Designing a minibinder for a TraR/DksA family transcriptional regulator

The target is a TraR/DksA family transcriptional regulator from Vibrio ishigakensis.

Target sequence: MTMRAHPDAELMSTEVETISNSLLSLKEEIDAQNSVHLANAMKKYDCSLTDFADAASQSEQSYKSLILLNNNKEKLRLVERAIAKLKKGTYGVSELTGMPIPFERLKLVPWATTCIND

Starting binder sequence: DDDDDDDESDEERLLRAFEKLVEAIFGVFADAEDPAVKRAISEAKKALKEAKKEGLSEKTLEKFKKALKRLLKVLFKYYKKEQKDKKDDEDV

Here is the predicted structure of the unmutated complex.
């Protein structure tokens, strides 16, 4: 459970701790949201040939819940990748240039992989 | 998205809702490597294709409902398993 920045990053240990806590909190929030969305999508289906409109409505509600899950998919992936970088000690440098990503950017967007002008 | 046809029958509307639902499930778990998830998606798509070709009947509706229920249960189990594996997989 050692969280560390890339040796070339310009991040103090207190800044790494702030970013790590933010990412872990965000991951937990997204996981909780997705659990609710999945549970809502799992509502029972009970339809018959005599009530296609009700069956369509049930299907539409499940669809909406799954769309919300899908909307979180990319963000969760980015957050998890950032956490993995912290565990490996590769966090805090641009994937395009290798230059340090400013803490001010990482404070607001801790899953950023590039500097703003990359 | 096409002709803004508001004359769609309840049967057509239900089949469209089923198609969108299966597509949404596939999109959420497209990268799943679990064979059970892949099989459940395939079974649901097959049942939907049969219902679209033959129309909704007691037989085709029941096949799709069973396939869909199984798919949702498999995906729920997969999601819970993946959350636990991510917590236990601290060596990456």
């Amino acid at each position: 459970m050692t969280m560390r920045a890339h040796p070339d990053a310009e991040l103090m240990s207190t800044e790494v701790e702030t970013i790590s806590n933010s990412l872990l909190s965000l991951k937990e929030e997204i996981d909780a949201q997705n659990s609710v969305h999945l549970a809502n999508a799992m509502k029972k289906y009970d339809c018959s040939l005599t009530d296609f409109a009700d069956a369509a409505s049930q299907s539409e509600q499940s669809y909406k819940s799954l769309i919300l899950l899908n909307n979180n998919k990319e963000k969760l992936r980015l957050v998890e990748r950032a956490i993995a970088k912290l565990k490996k000690g590769t966090y805090g440098v641009s994937e395009l240039t290798g230059m340090p990503i400013p803490f001010e950017r990482l404070k607001l967007v801790p899953w950023a992989t590039t500097c703003i002008n990359d | 998205d096409d002709d803004d046809d508001d004359d769609e029958s309840d049967e057509e509307r239900l089949l469209r809702a089923f198609e969108k639902l299966v597509e949404a499930i596939f999109g959420v778990f497209a990268d799943a490597e679990d064979p059970a998830v892949k099989r459940a998606i395939s079974e649901a798509k097959k049942a939907l294709k049969e219902a679209k070709k033959e129309g909704l009947s007691e037989k085709t509706l029941e096949k799709f409902k069973k396939a869909l229920k199984r798919l949702l249960k498999v995906l729920f189990k997969y999601y819970k398993k993946e959350q636990k594996d991510k917590k236990d997989d601290e060596d990456v």

All structures and binding outcomes here are computer predictions, not measurements.

Step 1. The p.Phe76Leu variant is predicted to keep the affinity of the starting design. Phe76, in the binder's third helix, rests against target Leu38 and Met42, and leucine reaches the same pair. This hydrophobic patch apparently does not need an aromatic partner. A tie changes nothing, so the starting design remains the best design so far.

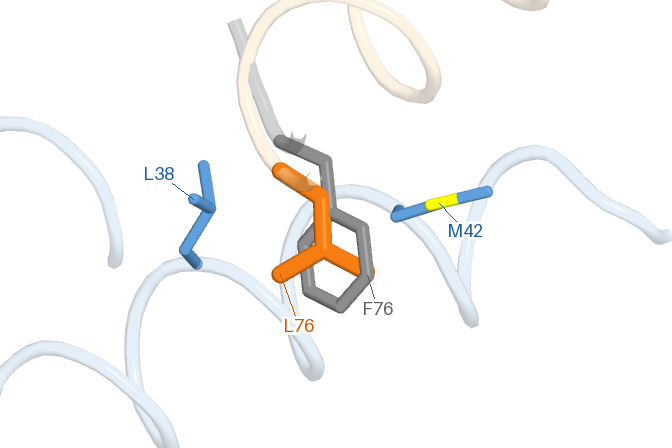
Binder p.Phe76Leu beside target Leu38 and Met42, with the old side chain gray, the new one orange and target residues blue. Here and below, any dashes link polar atoms that lie close in one sampled model; the description keeps to bonds found in a majority of the models.

Step 2. Looking at p.Gly27Tyr, the predicted binding verdict is neutral. Gly27, in the binder's first helix, makes a backbone hydrogen bond with target Lys73. Tyrosine gives this up and only grazes target Asn70, while binder Val28 loses contact with target Leu69. The ring fits but finds little to pack against, and it is not kept.

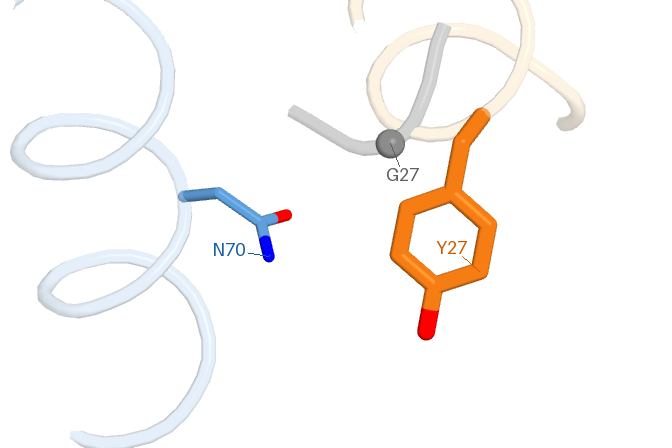
Binder p.Gly27Tyr with target Asn70.

Step 3. For p.Ala17Gln/p.Ser57Trp, the model expects binding to fall. Ala17, in the binder's first helix, lies against target Ala56 and makes a backbone hydrogen bond with target Ser59. Binder Ser57 is a loop residue with no stable target contact. The variant cannot be placed reliably, so there are no new contacts to inspect. Glutamine may suit this close approach poorly, but either substitution could be responsible, and both are dropped.

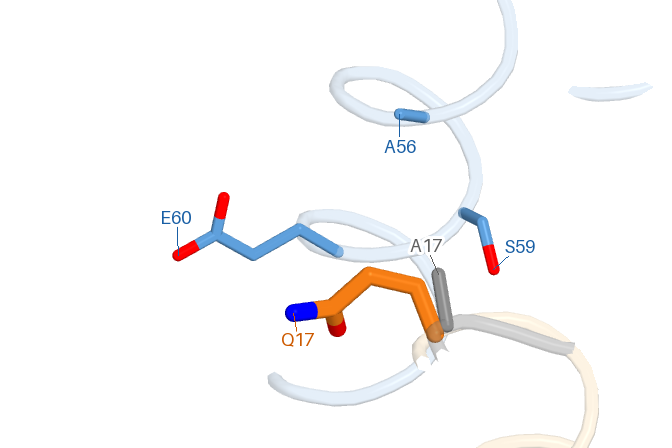
Binder p.Ala17Gln with target Ala56, Ser59 and Glu60.

Step 4. The p.Asp10Phe/p.Phe18Thr variant is predicted to lose much of its affinity. In the binder's first helix, Asp10 packs against target Phe52 and Phe18 against target Ser59. One position gains a ring while the other loses one, and no dependable pose results. The effects cannot be separated here, and neither substitution is kept.

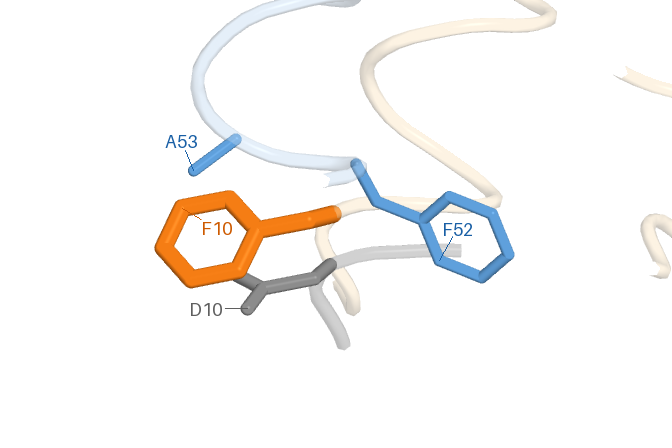
Binder p.Asp10Phe with target Phe52 and Ala53.

Step 5. Looking at p.Asp10Trp, the predicted binding verdict is strongly unfavorable. Alone, this substitution leaves the model unsure where the binder sits. An aromatic residue beside target Phe52 might look attractive, but this step and the last suggest that the site lacks room for a ring, or needs the small, charged aspartate. Aspartate near the start of a helix can also stabilize that helix. Asp10 stays.

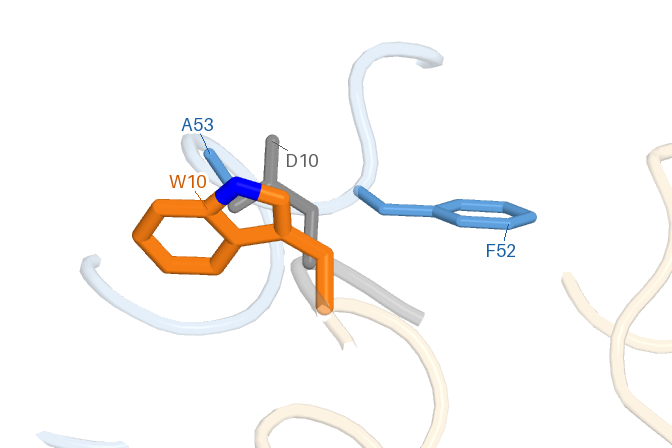
Binder p.Asp10Trp with target Phe52 and Ala53.

Step 6. For p.Ala17Ser/p.Leu75Tyr, the model expects binding to drop. Binder Leu75, in the third helix, only brushes target Leu38, and the variant's own contacts are too uncertain to read. Serine is small, so if position 17 is responsible, bulk cannot be the whole reason. Polarity against target Ala56, or the loss of helix-favoring alanine, would fit both replacements so far. Tyrosine could also be at fault, and the pair is discarded.

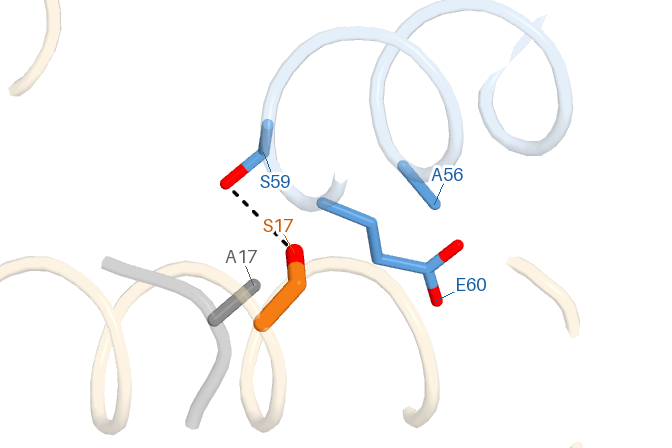
Binder p.Ala17Ser with target Ala56, Ser59 and Glu60.

Step 7. The p.Arg13Lys/p.Lys65Val variant is predicted to lose affinity. Arg13, in the binder's first helix, packs against target Ala56, and Lys65, in its third, lightly touches target Cys47. Lysine preserves arginine's charge but not its broad guanidinium group, and valine is a poorer helix former than lysine. Either could matter, and without a trustworthy pose the cause stays open. Neither is kept.

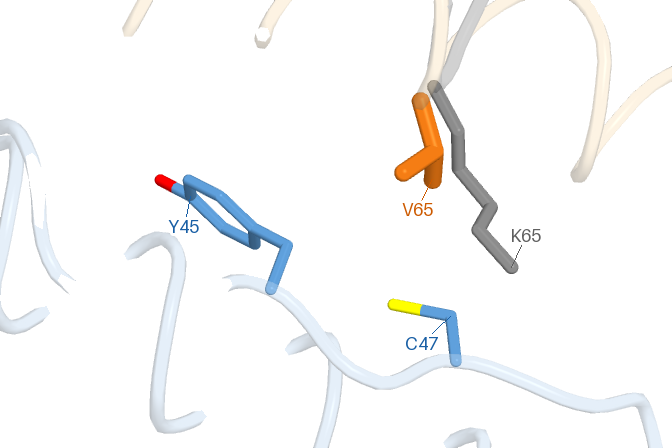
Binder p.Lys65Val with target Tyr45 and Cys47.

Step 8. Looking at p.Ala17Arg/p.Phe76Met, the predicted binding verdict is unfavorable, and the complex is again poorly defined. Binder position 76 has already accepted leucine against target Leu38 and Met42, so suspicion falls on arginine near target Ala56. Every polar replacement of binder Ala17 accompanies a predicted loss, although none is tested alone. The starting design stands.

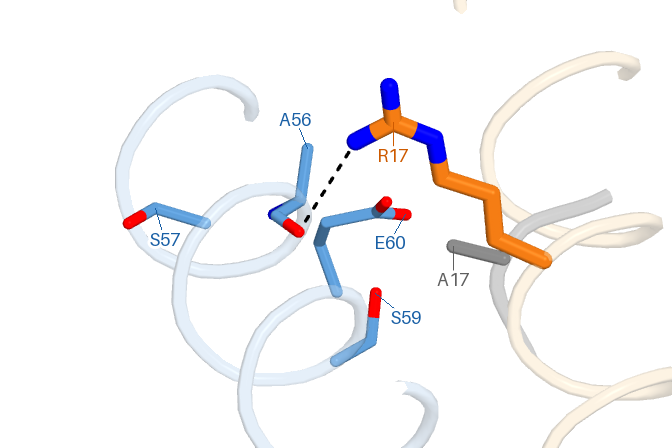
Binder p.Ala17Arg with target Ala56, Ser57, Ser59 and Glu60.

Step 9. For p.Lys65Asn/p.Glu90Pro, the model expects binding to hold. Where binder Lys65 only skimmed target Cys47, asparagine packs against it and hydrogen-bonds to its backbone and to target Tyr45. Binder Lys69 also reaches that cysteine. Meanwhile, binder Ala17 loses its hydrogen bond to target Ser59, and proline in the binder's tail gives up a faint contact with target Lys87. New hydrogen bonds need not bring a net gain, partly because they replace bonds to water. The pair is not adopted.

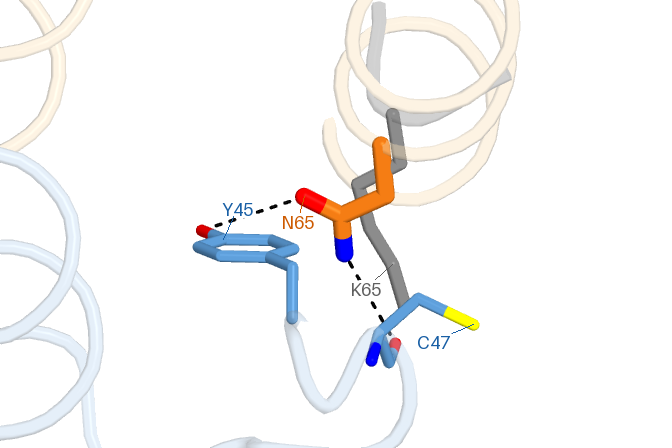
Binder p.Lys65Asn with target Tyr45 and Cys47.

Step 10. The p.Leu14Arg variant is predicted to lose affinity. Leu14, in the binder's first helix, nestles against target Phe52, Ala55 and Ala56. With arginine, the model finds no convincing arrangement. These nonpolar side chains offer nothing to compensate a buried charge, which probably explains the loss. Leu14 is retained.

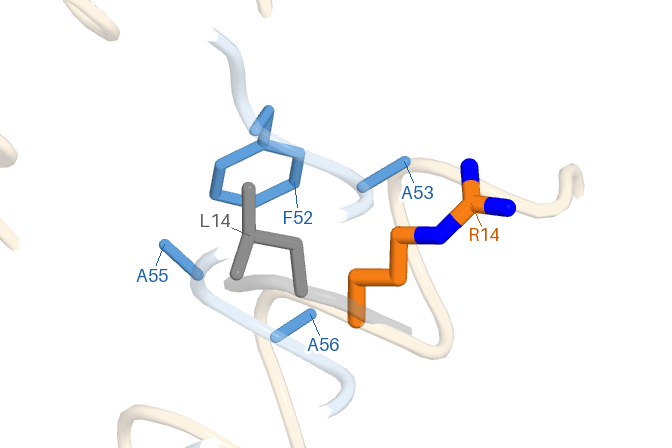
Binder p.Leu14Arg with target Phe52, Ala53, Ala55 and Ala56.

Step 11. Looking at p.Phe76Ile/p.Glu90Gln, the predicted binding verdict is neutral. Isoleucine at binder position 76 covers target Leu38 and Met42, as phenylalanine and leucine do, so this patch seems to accept several hydrophobic shapes. In the binder's tail, glutamine trades a glancing contact with target Lys87 for one with target Lys27. Neither is carried forward.

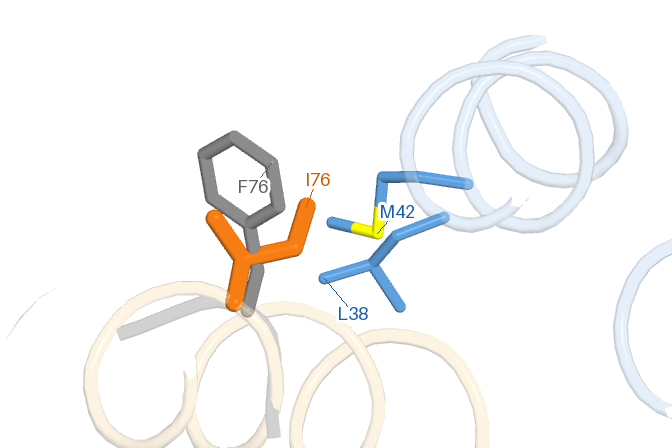
Binder p.Phe76Ile with target Leu38 and Met42.

Step 12. For p.Leu72Phe, the model expects binding to rise. Leu72, in the binder's third helix, packs against target Met42 and Tyr45, whereas phenylalanine settles against Ala41 and Met42. The small target alanine plausibly leaves a hollow that the broad ring fills better. With only one substitution, the credit is clear, and this variant becomes the best design so far.

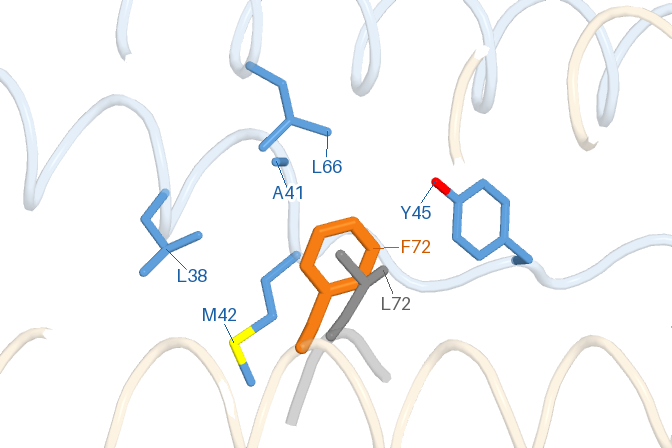
Binder p.Leu72Phe with target Leu38, Ala41, Met42, Tyr45 and Leu66.

Step 13. The p.Glu90Ser variant is predicted to keep the affinity of the best design so far. In that design, binder Glu90 forms a salt bridge with target Lys27, while serine makes no lasting contact. An ion pair on a presumably mobile, water-exposed tail seems to be worth little, in line with the proline and glutamine results. Glu90 stays.

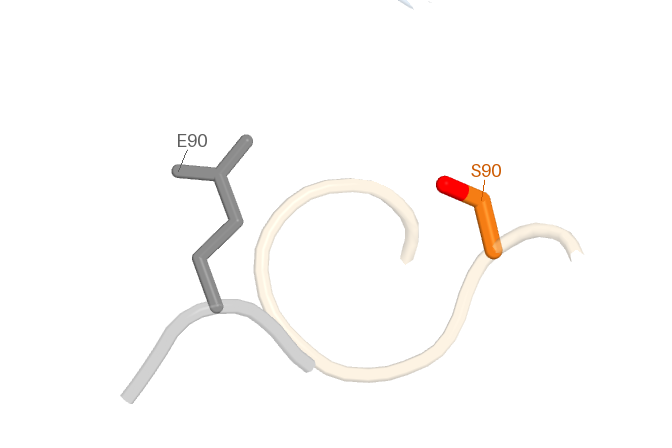
Binder p.Glu90Ser, with the old binder laid onto the new pose and no target residue close enough to draw.

Step 14. Looking at p.Asp10Tyr/p.Arg13Phe, the predicted binding verdict is strongly unfavorable. In the best design so far, binder Asp10 touches target Phe52 and Ala53, and binder Arg13 packs against target Ala56 and forms a salt bridge with target Glu60. The variant has no reliable pose. Phenylalanine cannot make that salt bridge, but its share of the loss is unknown, since every aromatic tried at position 10 comes with a steep decline. Both are rejected.

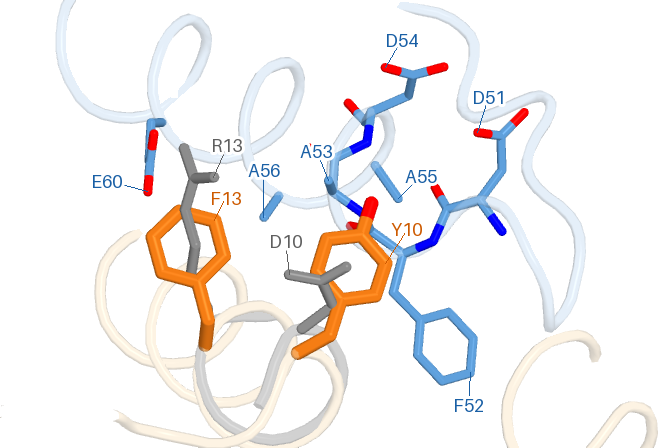
Binder p.Asp10Tyr/p.Arg13Phe laid onto the earlier design's pose, with target residues including Phe52, Ala53, Ala56 and Glu60.

Step 15. For p.Asp89Trp/p.Val92Leu, the model expects binding to stay level. Neither original residue, at the binder's C-terminal end, engages the target steadily. Tryptophan just reaches target Lys87 and leucine target Met1, while binder Lys65 shifts from target Cys47 to Leu49. Such light touches probably bury too little surface to help, and the pair is left behind.

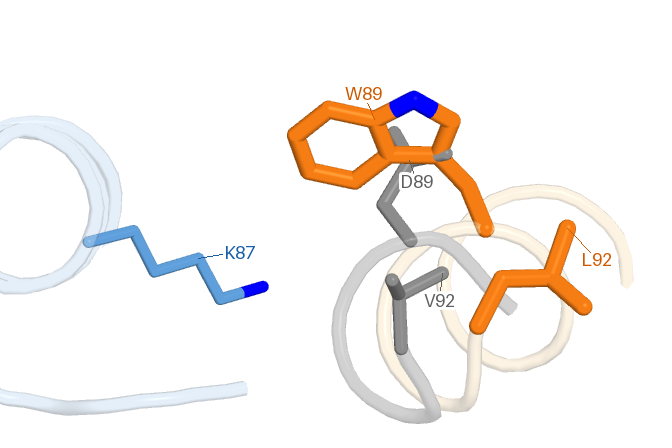
Binder p.Asp89Trp/p.Val92Leu with target Lys87.

Step 16. The p.Gly27Ala/p.Gln83Glu variant is predicted to match the affinity of the best design so far. Alanine at binder position 27 preserves the backbone hydrogen bond with target Lys73. Gln83, in the binder's third helix, packs against target Asp31, and glutamate puts a like charge beside it. Any repulsion may be softened by water or offset by alanine stabilizing the first helix, but the contacts do not settle this. Neither is kept.

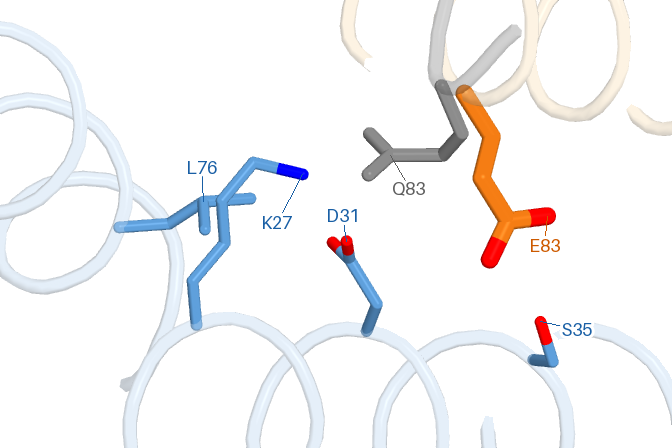
Binder p.Gln83Glu with target Lys27, Asp31, Ser35 and Leu76.

Step 17. Looking at p.Glu11Val/p.Phe18Ile, the predicted binding verdict is neutral. In the binder's first helix, valine packs against target Phe52 as Glu11 did, while isoleucine makes only slight contact with target Ser59, which Phe18 covered. Binder Leu61 gains contact with target Phe52 and Ala55, and binder Ala17 loses its hydrogen bond to Ser59. Gains and losses may cancel, and the pair is not adopted.

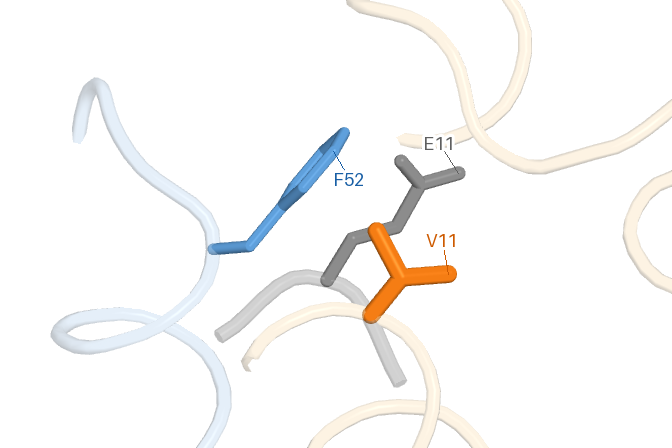
Binder p.Glu11Val with target Phe52.

Step 18. For p.Leu21Ile/p.Val28Ile, the model expects binding to rise. Both lie in the binder's first helix. At position 21, isoleucine keeps target Tyr63 and Leu66 but exchanges Tyr45 and Ser62 for Ser59. Binder Val28 now touches target Asn70 and makes a backbone hydrogen bond with Lys73, and isoleucine keeps these while adding target Leu66 and Leu69. Binder Ala17 packs against target Ser59 instead of hydrogen-bonding to it, and binder Lys65 loses a hydrogen bond to the backbone of target Cys47. Better hydrophobic fit probably outweighs the lost bonds, though neither substitution can be credited alone. Both join Phe72 in the best design so far.

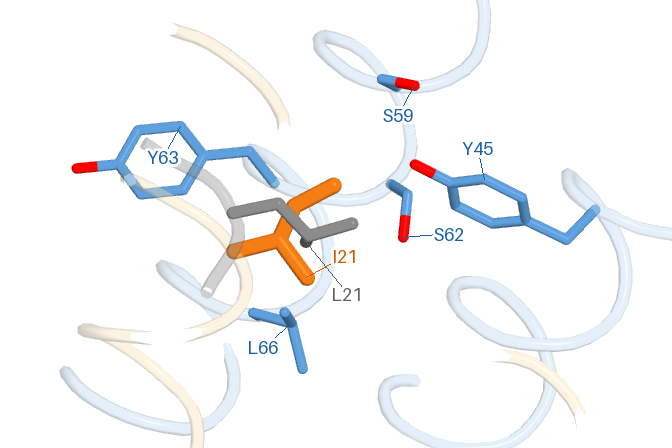
Binder p.Leu21Ile with target Tyr45, Ser59, Ser62, Tyr63 and Leu66.

Step 19. The p.Ala24Ile/p.Tyr79Met variant is predicted to gain affinity. Ala24, in the binder's first helix, touches target Tyr63 and Leu66, and isoleucine extends this to Ile67 and Asn70. In the binder's third helix, methionine gives up Tyr79's hydrogen bond to target Asn34 but packs along Asn34, Ser35 and Leu38. Binder Ile28 loses target Leu66 and its backbone bond with Lys73. Broader packing again appears to outweigh lost hydrogen bonds, although the individual contributions are unknown. Both substitutions are kept.

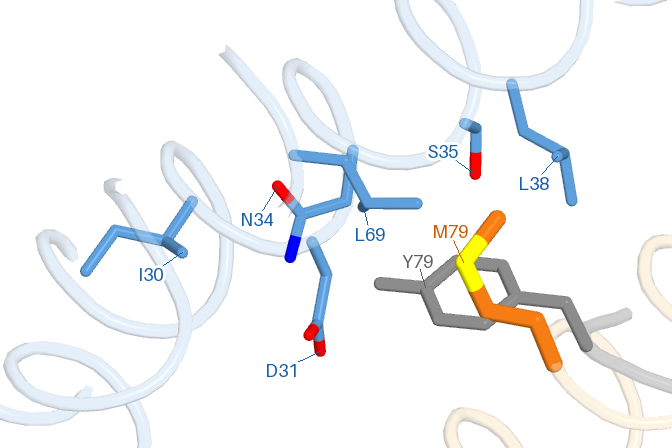
Binder p.Tyr79Met with target residues including Asp31, Asn34, Ser35 and Leu38.

The best design overall carries p.Leu21Ile/p.Ala24Ile/p.Val28Ile/p.Leu72Phe/p.Tyr79Met. Its interface is modelled with confidence, and it is predicted to bind far better than the starting design.

Final binder sequence: DDDDDDDESDEERLLRAFEKIVEIIFGIFADAEDPAVKRAISEAKKALKEAKKEGLSEKTLEKFKKALKRLFKVLFKYMKKEQKDKKDDEDV

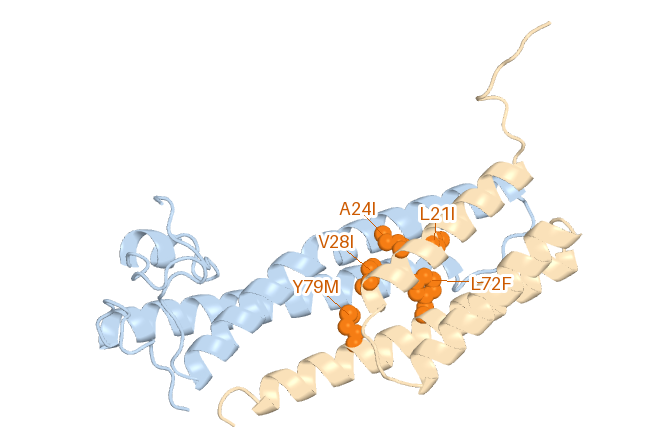
The final complex, with the target pale blue, the binder pale orange and the side chains that differ from the start shown as orange spheres.

For this target, the predictions favor close hydrophobic packing along two of its helices. Isoleucines at binder positions 21, 24 and 28 together cover target Tyr63, Leu66, Ile67, Leu69 and Asn70. Binder Phe72 lies against target Leu38, Ala41, Met42, Tyr45 and Leu66, with flexible Met79 near target Asn34, Ser35 and Leu38. Binder position 76 accepts phenylalanine, leucine or isoleucine.

Around target Phe52 and Ala56, the predictions favor keeping binder Asp10 and nonpolar Leu14. On less direct evidence, they also favor Ala17, and Arg13 opposite target Glu60. They argue against aromatics at binder position 10, a buried charge at 14 and probably polar residues at 17. Changes to the binder's tail bring no predicted gain, and the lost hydrogen bonds seem affordable where packing improves.